# Design review: a minibinder for an Enterobacteriaceae reverse transcriptase

The target was a reverse transcriptase from Enterobacteriaceae, or possibly one domain of it.

Target sequence: MDTFKRRNVATSFSFLGYDFKVRTLKNFKGELYRKCMPGASNAAMCKITETIKKWRIHRSTAESLLDFARRYNAIVRGWIEYYGKFWSRNFSYRLWSAMQSRLLKWMQSKYRLSNRKAQRKLALVRKQYPKLFAHWYLLRASNE

Starting binder sequence: MYTEEELRAAFSAFLDSDFEDDDEADALIDNFDAAIDAFLDAMEDDEEQFELFAKVTKEYWFA

Predicted structure:
Amino acid sequence: MDTFKRRNVATSFSFLGYDFKVRTLKNFKGELYRKCMPGASNAAMCKITETIKKWRIHRSTAESLLDFARRYNAIVRGWIEYYGKFWSRNFSYRLWSAMQSRLLKWMQSKYRLSNRKAQRKLALVRKQYPKLFAHWYLLRASNE
Amino acid sequence: MYTEEELRAAFSAFLDSDFEDDDEADALIDNFDAAIDAFLDAMEDDEEQFELFAKVTKEYWFA
């Protein structure tokens, strides 16, 4: 019995009462509309997230972490510099989450690791090479 | 309003999720992105909820 490792075959999941449709809302007439925060910074955050999604980092198992850093750091650093005066703390967590979730799933796929082992491996790489990725400056561990 | 346990369970559910192929991974990651966006949008002005989210996020990613 595989009680310590579960296959999750769902292409969706609930997170805090939200499902995969949470970013698209319909009025009572069935018309679609997107709930977005007003202003350029919200639109910019949506565009950044969609851009990162198109990189498909988690699928690129032939590449190394250094390859990703070389390819994407300049772009990520540019976003951080350009949006700095419009920056909210939510921006830091959204950018961090988008990058780290993909690196985590990439690590799991490339090295066939459990969730916790992949997390520990990434954490060790960050500790050894803290400047490897531009987004790693956005959040610090509690003991830092 | 979410408790610390609910936030931990949500992060664990994503990180414990498995996938067989790239399409499943895409769906899991896309759903996680949407959930984080929705949470942060909904709790934008809720300092207590944000601090709890930040605590759980750091504990989970930096363990």

All structures and binding effects described here were predicted by computation, and none was measured.

## 1. Positions 60 and 61

With glutamine in place of Tyr60 and tyrosine in place of Trp61, both in helix 3, the candidate was expected to be a much weaker binder than the start. Trp61 had rested against target Trp96, Gln100, Ser101 and Leu104, while the Tyr60 backbone hydrogen-bonded to target Gln119. The candidate could not be placed reliably on the target. A smaller ring may have covered that patch poorly, but neither swap was tested alone.

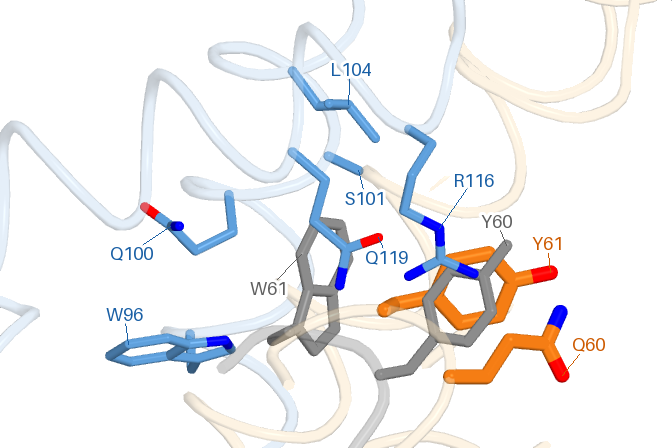
Tyrosine in place of Trp61 and glutamine in place of Tyr60, overlaid on the earlier pose, with old side chains gray, new ones orange, and target residues including Trp96, Leu104 and Gln119 blue. Throughout, dashed lines are the polar contacts of just the one model drawn; the discussion ignores those that don't recur across predictions.

## 2. Positions 18, 34, 38 and 58

This candidate put tyrosine in place of Asp18, glycine in place of Ala34, proline in place of Ala38 and valine in place of Lys58. The combination was predicted to be very harmful, and its binding mode was uncertain. Of the original residues, only Ala38 had made a substantial contact, with target Tyr18. Glycine and proline both tend to destabilize helices, so damage to helix 2 was a plausible cause.

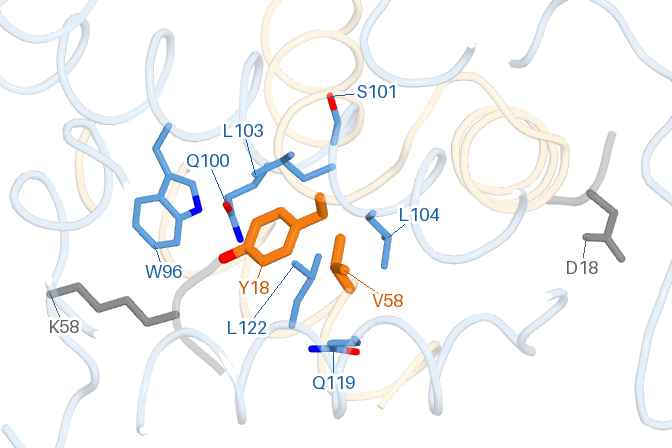
Tyrosine in place of Asp18 and valine in place of Lys58, overlaid on the earlier pose, with target Trp96, Gln100 and Leu104.

## 3. Position 35

Valine in place of Ala35, in helix 2, was expected to reduce affinity sharply. The alanine had sat against target Phe15, and no dependable complex emerged with valine. Its branched side chain may have crowded that contact or suited the helix less well.

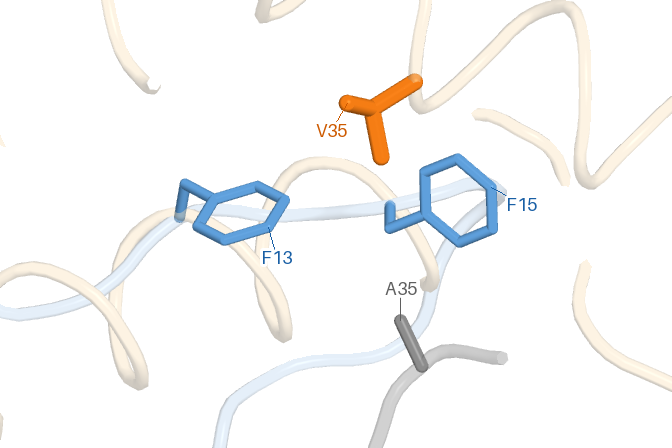
Valine in place of Ala35, overlaid on the earlier pose beside target Phe13 and Phe15.

## 4. Positions 29 and 40

Serine in place of Ile29 and glutamine in place of Leu40, both in helix 2, were computed to be unfavorable together. Ile29 had lain against target His58, Arg102 and Lys105, whereas serine only grazed the latter two. Gln40 hydrogen-bonded to target Arg94 but gave up leucine's contacts with target Asn90. Arginine and lysine have long hydrocarbon stems, which may explain why nonpolar binder residues suited this charged surface.

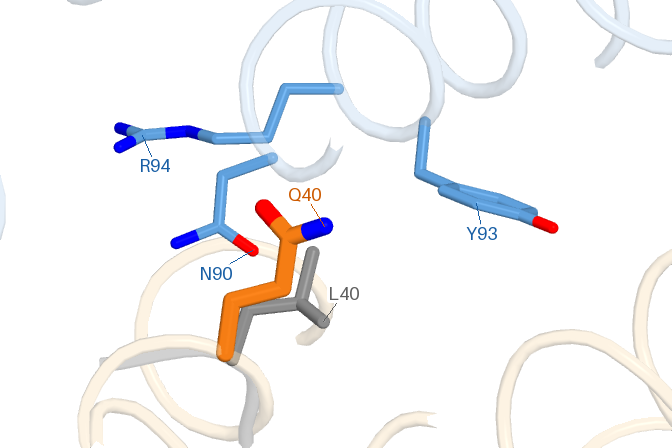
Glutamine in place of Leu40, with target Asn90, Tyr93 and Arg94.

## 5. Positions 15, 34, 35 and 62

The swaps were aspartate in place of Leu15, isoleucine in place of Ala34, leucine in place of Ala35 and tyrosine in place of Phe62. They were computed to be highly unfavorable and gave no trustworthy pose. Leu15 had touched target Leu104, and Phe62 had occupied a site around target Trp96 and Leu139. Charge beside a nonpolar residue may have hurt, as may renewed bulk at binder position 35, but the effects could not be separated.

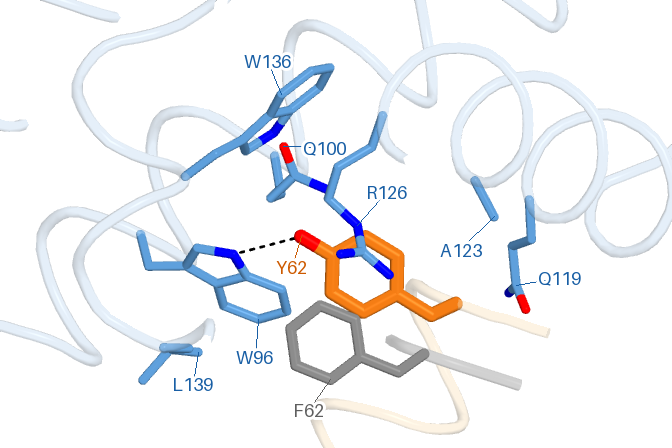
Tyrosine in place of Phe62, with target Trp96, Arg126, Trp136 and Leu139.

## 6. Positions 19 and 20

A candidate with valine in place of Phe19 and tyrosine in place of Glu20 was expected to be a far weaker binder. In this loop, Phe19 had leaned on target Lys105 and Ser109, and Glu20 had formed a salt bridge with target Arg7. The new contacts could not be established, although losing both a broad ring and a complementary charge offered a likely explanation.

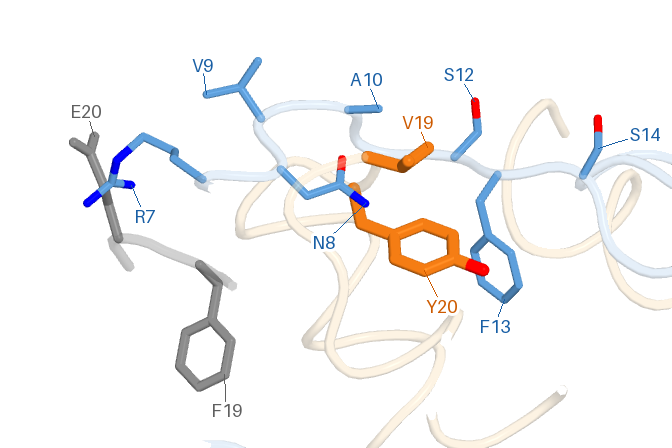
Valine in place of Phe19 and tyrosine in place of Glu20, overlaid on the earlier pose near target Arg7, Asn8 and Phe13.

## 7. Position 25

Tyrosine in place of Ala25, in helix 2, was predicted to be harmful. Alanine had only brushed target His58. Tyrosine reached target Lys105, but the binder shifted, and its Phe14 lost both contact with target Ser101 and a backbone hydrogen bond to Lys105. The rearrangement apparently cost more than the new contacts returned, and the starting design remained the running best.

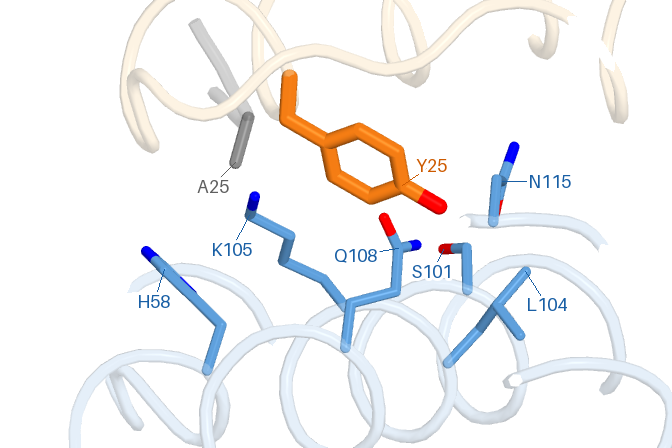
Tyrosine in place of Ala25, with target His58, Ser101 and Lys105.

## 8. Position 57

Phenylalanine in place of Thr57, in helix 3, was expected to enhance affinity. Threonine had contacted only target Tyr93, while phenylalanine also reached Trp96, Ser97 and Leu139. The ring probably filled this largely hydrophobic patch more completely, outweighing contacts lost elsewhere with target Phe15, Leu16 and Lys53. This candidate became the running best.

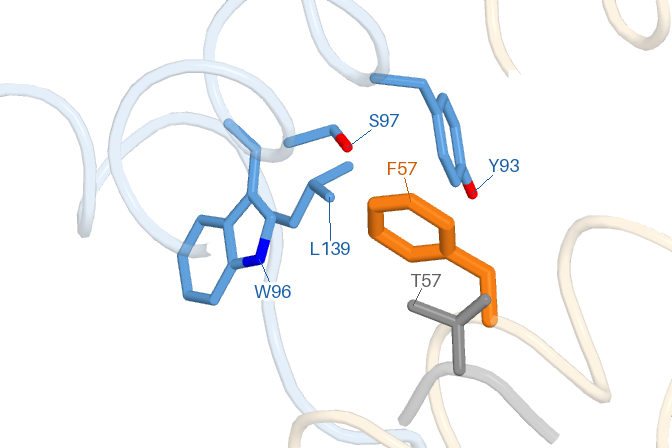
Phenylalanine in place of Thr57, with target Tyr93, Trp96, Ser97 and Leu139.

## 9. Position 19

Tyrosine in place of Phe19 was predicted to be harmless but no improvement, and it was not kept. The loop's ring still met target Lys105, though no longer Ser109, and in the shifted pose binder Asp22 gained a salt bridge to target Arg59. Either aromatic side chain seemed adequate here.

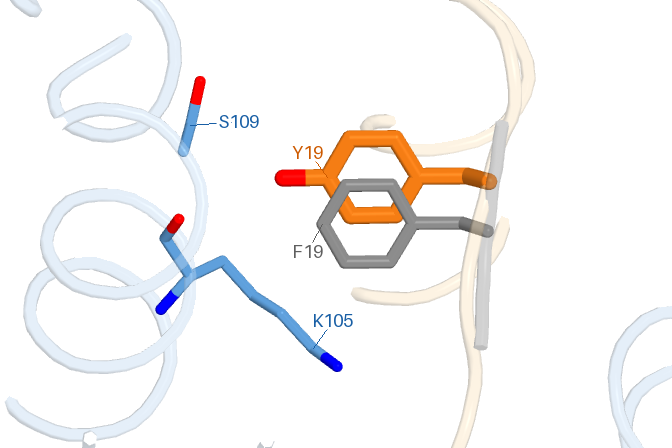
Tyrosine in place of Phe19, with target Lys105 and Ser109.

## 10. Position 31

Glutamate in place of Asn31, in helix 2, was computed to be neutral. Asn31 had no persistent target contact in the running best, and glutamate found none despite a shift in pose. The added charge apparently lacked a partner, and asparagine stayed.

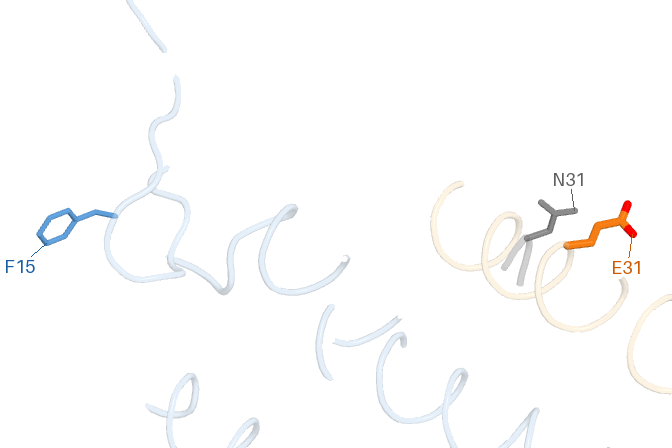
Glutamate in place of Asn31, with target Phe15.

## 11. Position 33

Tryptophan in place of Asp33, in helix 2, was expected to reduce affinity greatly. A salt bridge to target Arg102 gave way to contacts with Ser97 and Ser101, including a hydrogen bond to the latter. The binder also moved, losing backbone hydrogen bonds to target Asn115 and Lys105. Both the missing charge and the added bulk could have contributed.

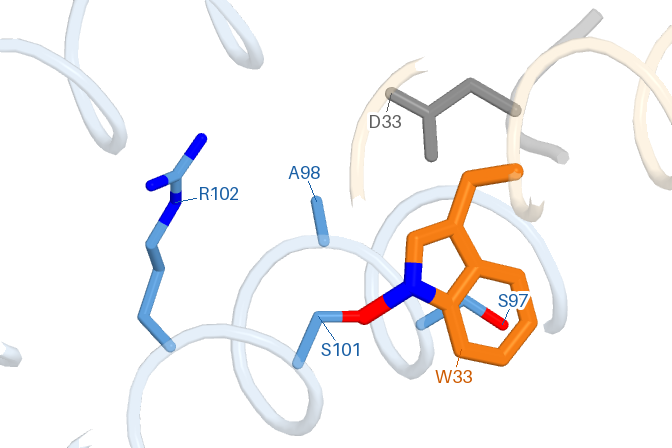
Tryptophan in place of Asp33, with target Ser97, Ser101 and Arg102.

## 12. Positions 40 and 62

Pairing phenylalanine in place of Leu40 with tyrosine in place of Phe62 was computed to be unfavorable. Phe40 kept leucine's neighbors but lost the backbone hydrogen bond to target Asn90. Tyr62 hydrogen-bonded to the backbone of target Leu139 while losing contact with Arg140 and Ala141. The pose shifted, suggesting that at least one site accommodated the larger residue poorly.

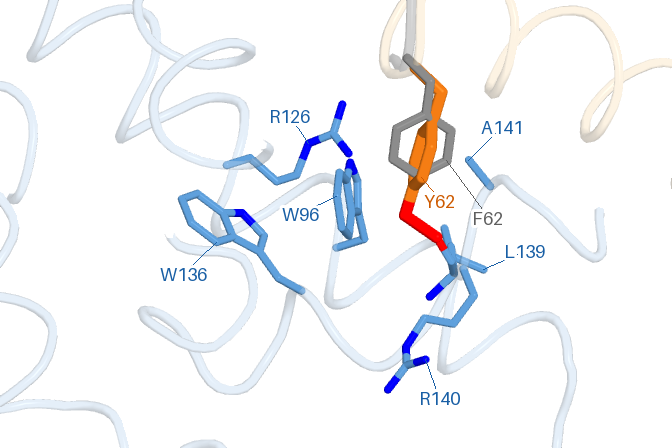
Tyrosine in place of Phe62, with target Trp96, Leu139, Arg140 and Ala141.

## 13. Position 22

Glutamate in place of Asp22, early in helix 2, was expected to leave affinity about the same. The longer side chain kept its contact with target Arg59 and added a salt bridge. Nearby binder acids may already have satisfied that arginine, and the swap was not carried forward.

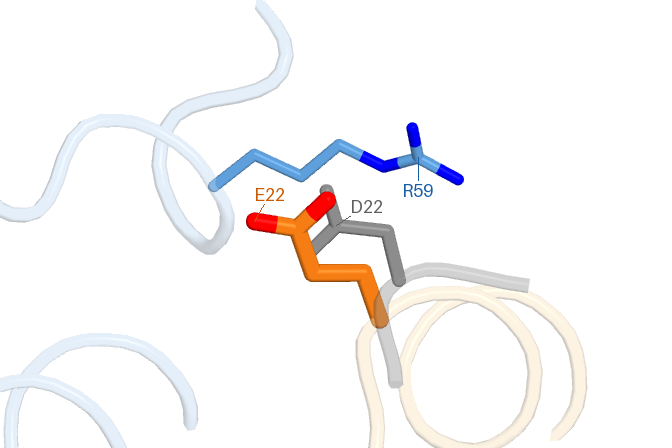
Glutamate in place of Asp22, with target Arg59.

## 14. Positions 10 and 28

Methionine in place of Ala10, in helix 1, and histidine in place of Leu28, in helix 2, were together predicted to be helpful. Neither position held a lasting target contact before or after, so local contacts did not explain the gain. In the altered pose, binder Asp30, Asp33 and Met43 picked up contacts with target Lys53, Thr49 and Arg89, respectively, which suggested an indirect effect. Both swaps entered the running best.

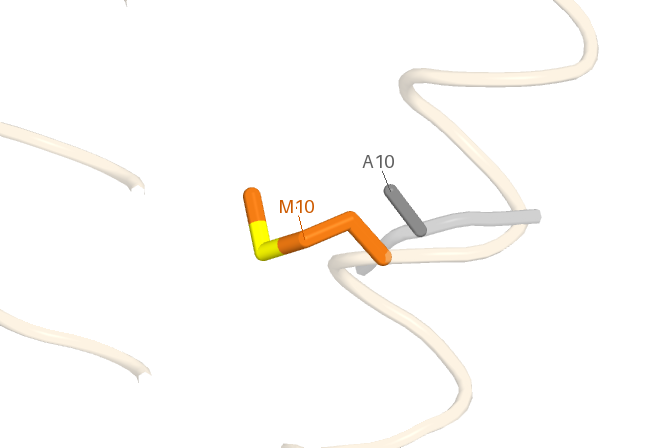
Methionine in place of Ala10, with the old binder overlaid on the new pose and no target residue near enough to draw.

## 15. Position 38

Glutamate in place of Ala38 was computed to make little difference. Neither side chain engaged the target consistently from this helix 2 position, which probably explained the tolerance. Binder Met43 lost its backbone hydrogen bond to target Arg89 without evident cost, and the running best stood.

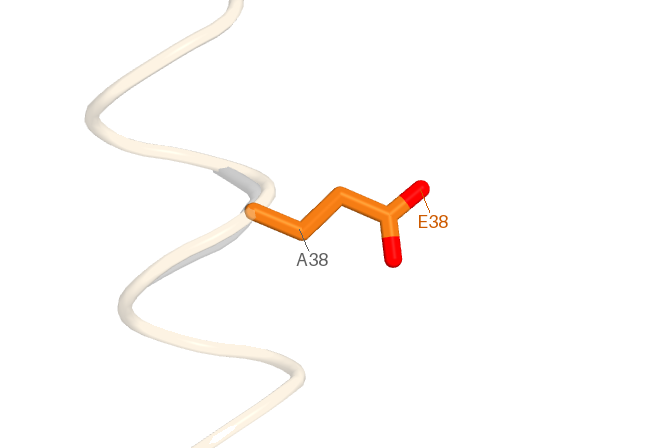
Glutamate in place of Ala38, with no target residue near enough to draw.

## 16. Position 47

Leucine in place of Glu47, in helix 3, was predicted to be harmless, though it brought no gain and was set aside. Leucine still touched target Lys26 but could not preserve the salt bridges to Lys26 and Arg89. Those pairs may have contributed little, as is common where water competes for charged groups.

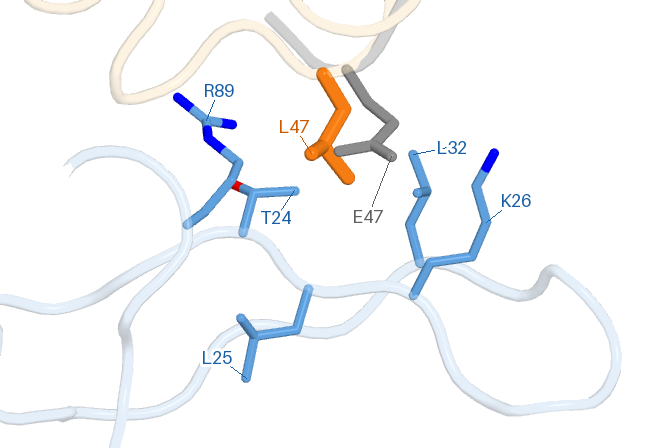
Leucine in place of Glu47, with target Lys26, Leu32 and Arg89.

## 17. Positions 15, 28, 38 and 39

This candidate carried phenylalanine in place of Leu15, leucine in place of His28, glutamate in place of Ala38 and isoleucine in place of Phe39. It was expected to be a stronger binder and became the running best. Phe15, in helix 1, kept the backbone hydrogen bond to target Asn115 and added packing against Leu104, Asn115 and Gln119. The restored Leu28 met target Phe13, Glu38 only skimmed target Thr24, and Ile39 had no stable partner. Better nonpolar packing was a plausible cause, but the pose moved and no single swap could be credited.

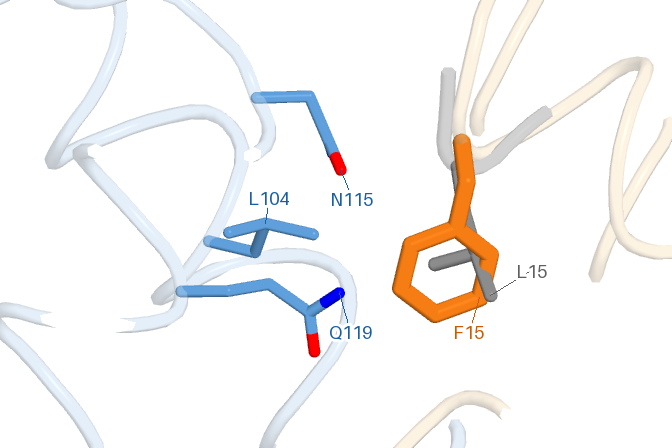
Phenylalanine in place of Leu15, with the old binder overlaid on the new pose beside target Leu104, Asn115 and Gln119.

## 18. Positions 10 and 50

Lysine in place of Met10 and leucine in place of Phe50 were computed to be neutral overall and were not retained. Position 10 still had no consistent target partner. In helix 3, Phe50 had rested on target Arg89 and Tyr93, whereas leucine scarcely reached Arg89. Packing also thinned elsewhere as the binder moved, so the contacts did not explain the unchanged outcome.

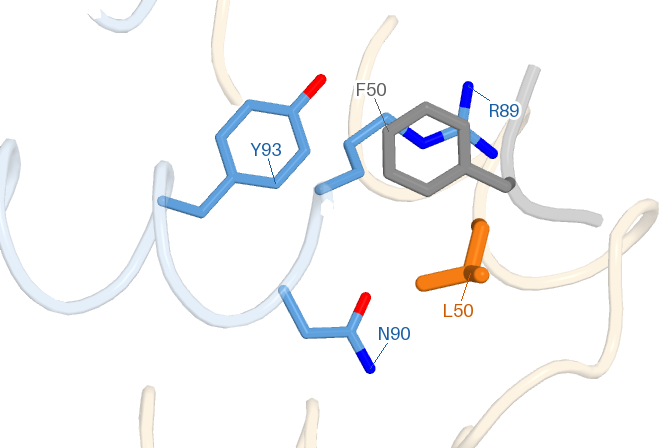
Leucine in place of Phe50, with target Arg89, Asn90 and Tyr93.

## The overall best and what the predictions favored

Candidate 17 was the overall best, with a confidently modelled interface, and was expected to be a much stronger binder than the start. It retained methionine in place of Ala10, phenylalanine in place of Leu15, glutamate in place of Ala38, isoleucine in place of Phe39 and phenylalanine in place of Thr57.

Final binder sequence: MYTEEELRAMFSAFFDSDFEDDDEADALIDNFDAAIDEILDAMEDDEEQFELFAKVFKEYWFA

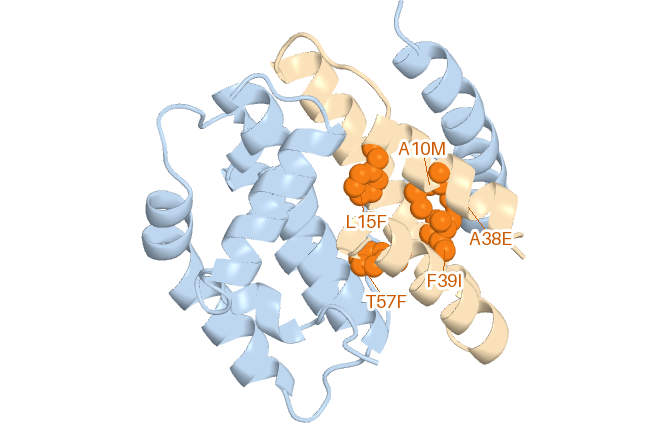
The final complex, with the target pale blue, the binder pale orange and side chains that differ from the start as orange spheres.

The predictions favored an aromatic face on binder helix 3, where Phe57, Trp61 and Phe62 covered the target surface around Tyr93, Trp96, Leu104 and Leu139. Phe57 had the clearest support, as the only swap that helped when made alone. Binder Phe14, Phe15 and Phe19 formed another aromatic group around target Leu104, Lys105 and Asn115, with tyrosine also acceptable at position 19.

Along helix 2, the favored pattern combined acids with aliphatic packing. Binder Asp23 and Asp26 paired with target Arg59, Asp30 with target Lys53, Asp33 with target Arg102, and Asp37 and Asp41 with target Arg94. Binder Leu28, Ile29 and Leu40 supplied nonpolar contacts among them. Not every salt bridge mattered, since adding one at binder position 22 or removing those at 47 changed little.

The predictions argued most directly against valine at binder position 35, tyrosine at 25 and tryptophan at 33, all bulkier than the residues they replaced. Combined swaps gave less specific warnings against helix-breaking residues in helix 2, polar residues at 15, 29 and 40, a smaller ring at 61, tyrosine at 62, and stripping the loop of its ring at 19 and its acid at 20.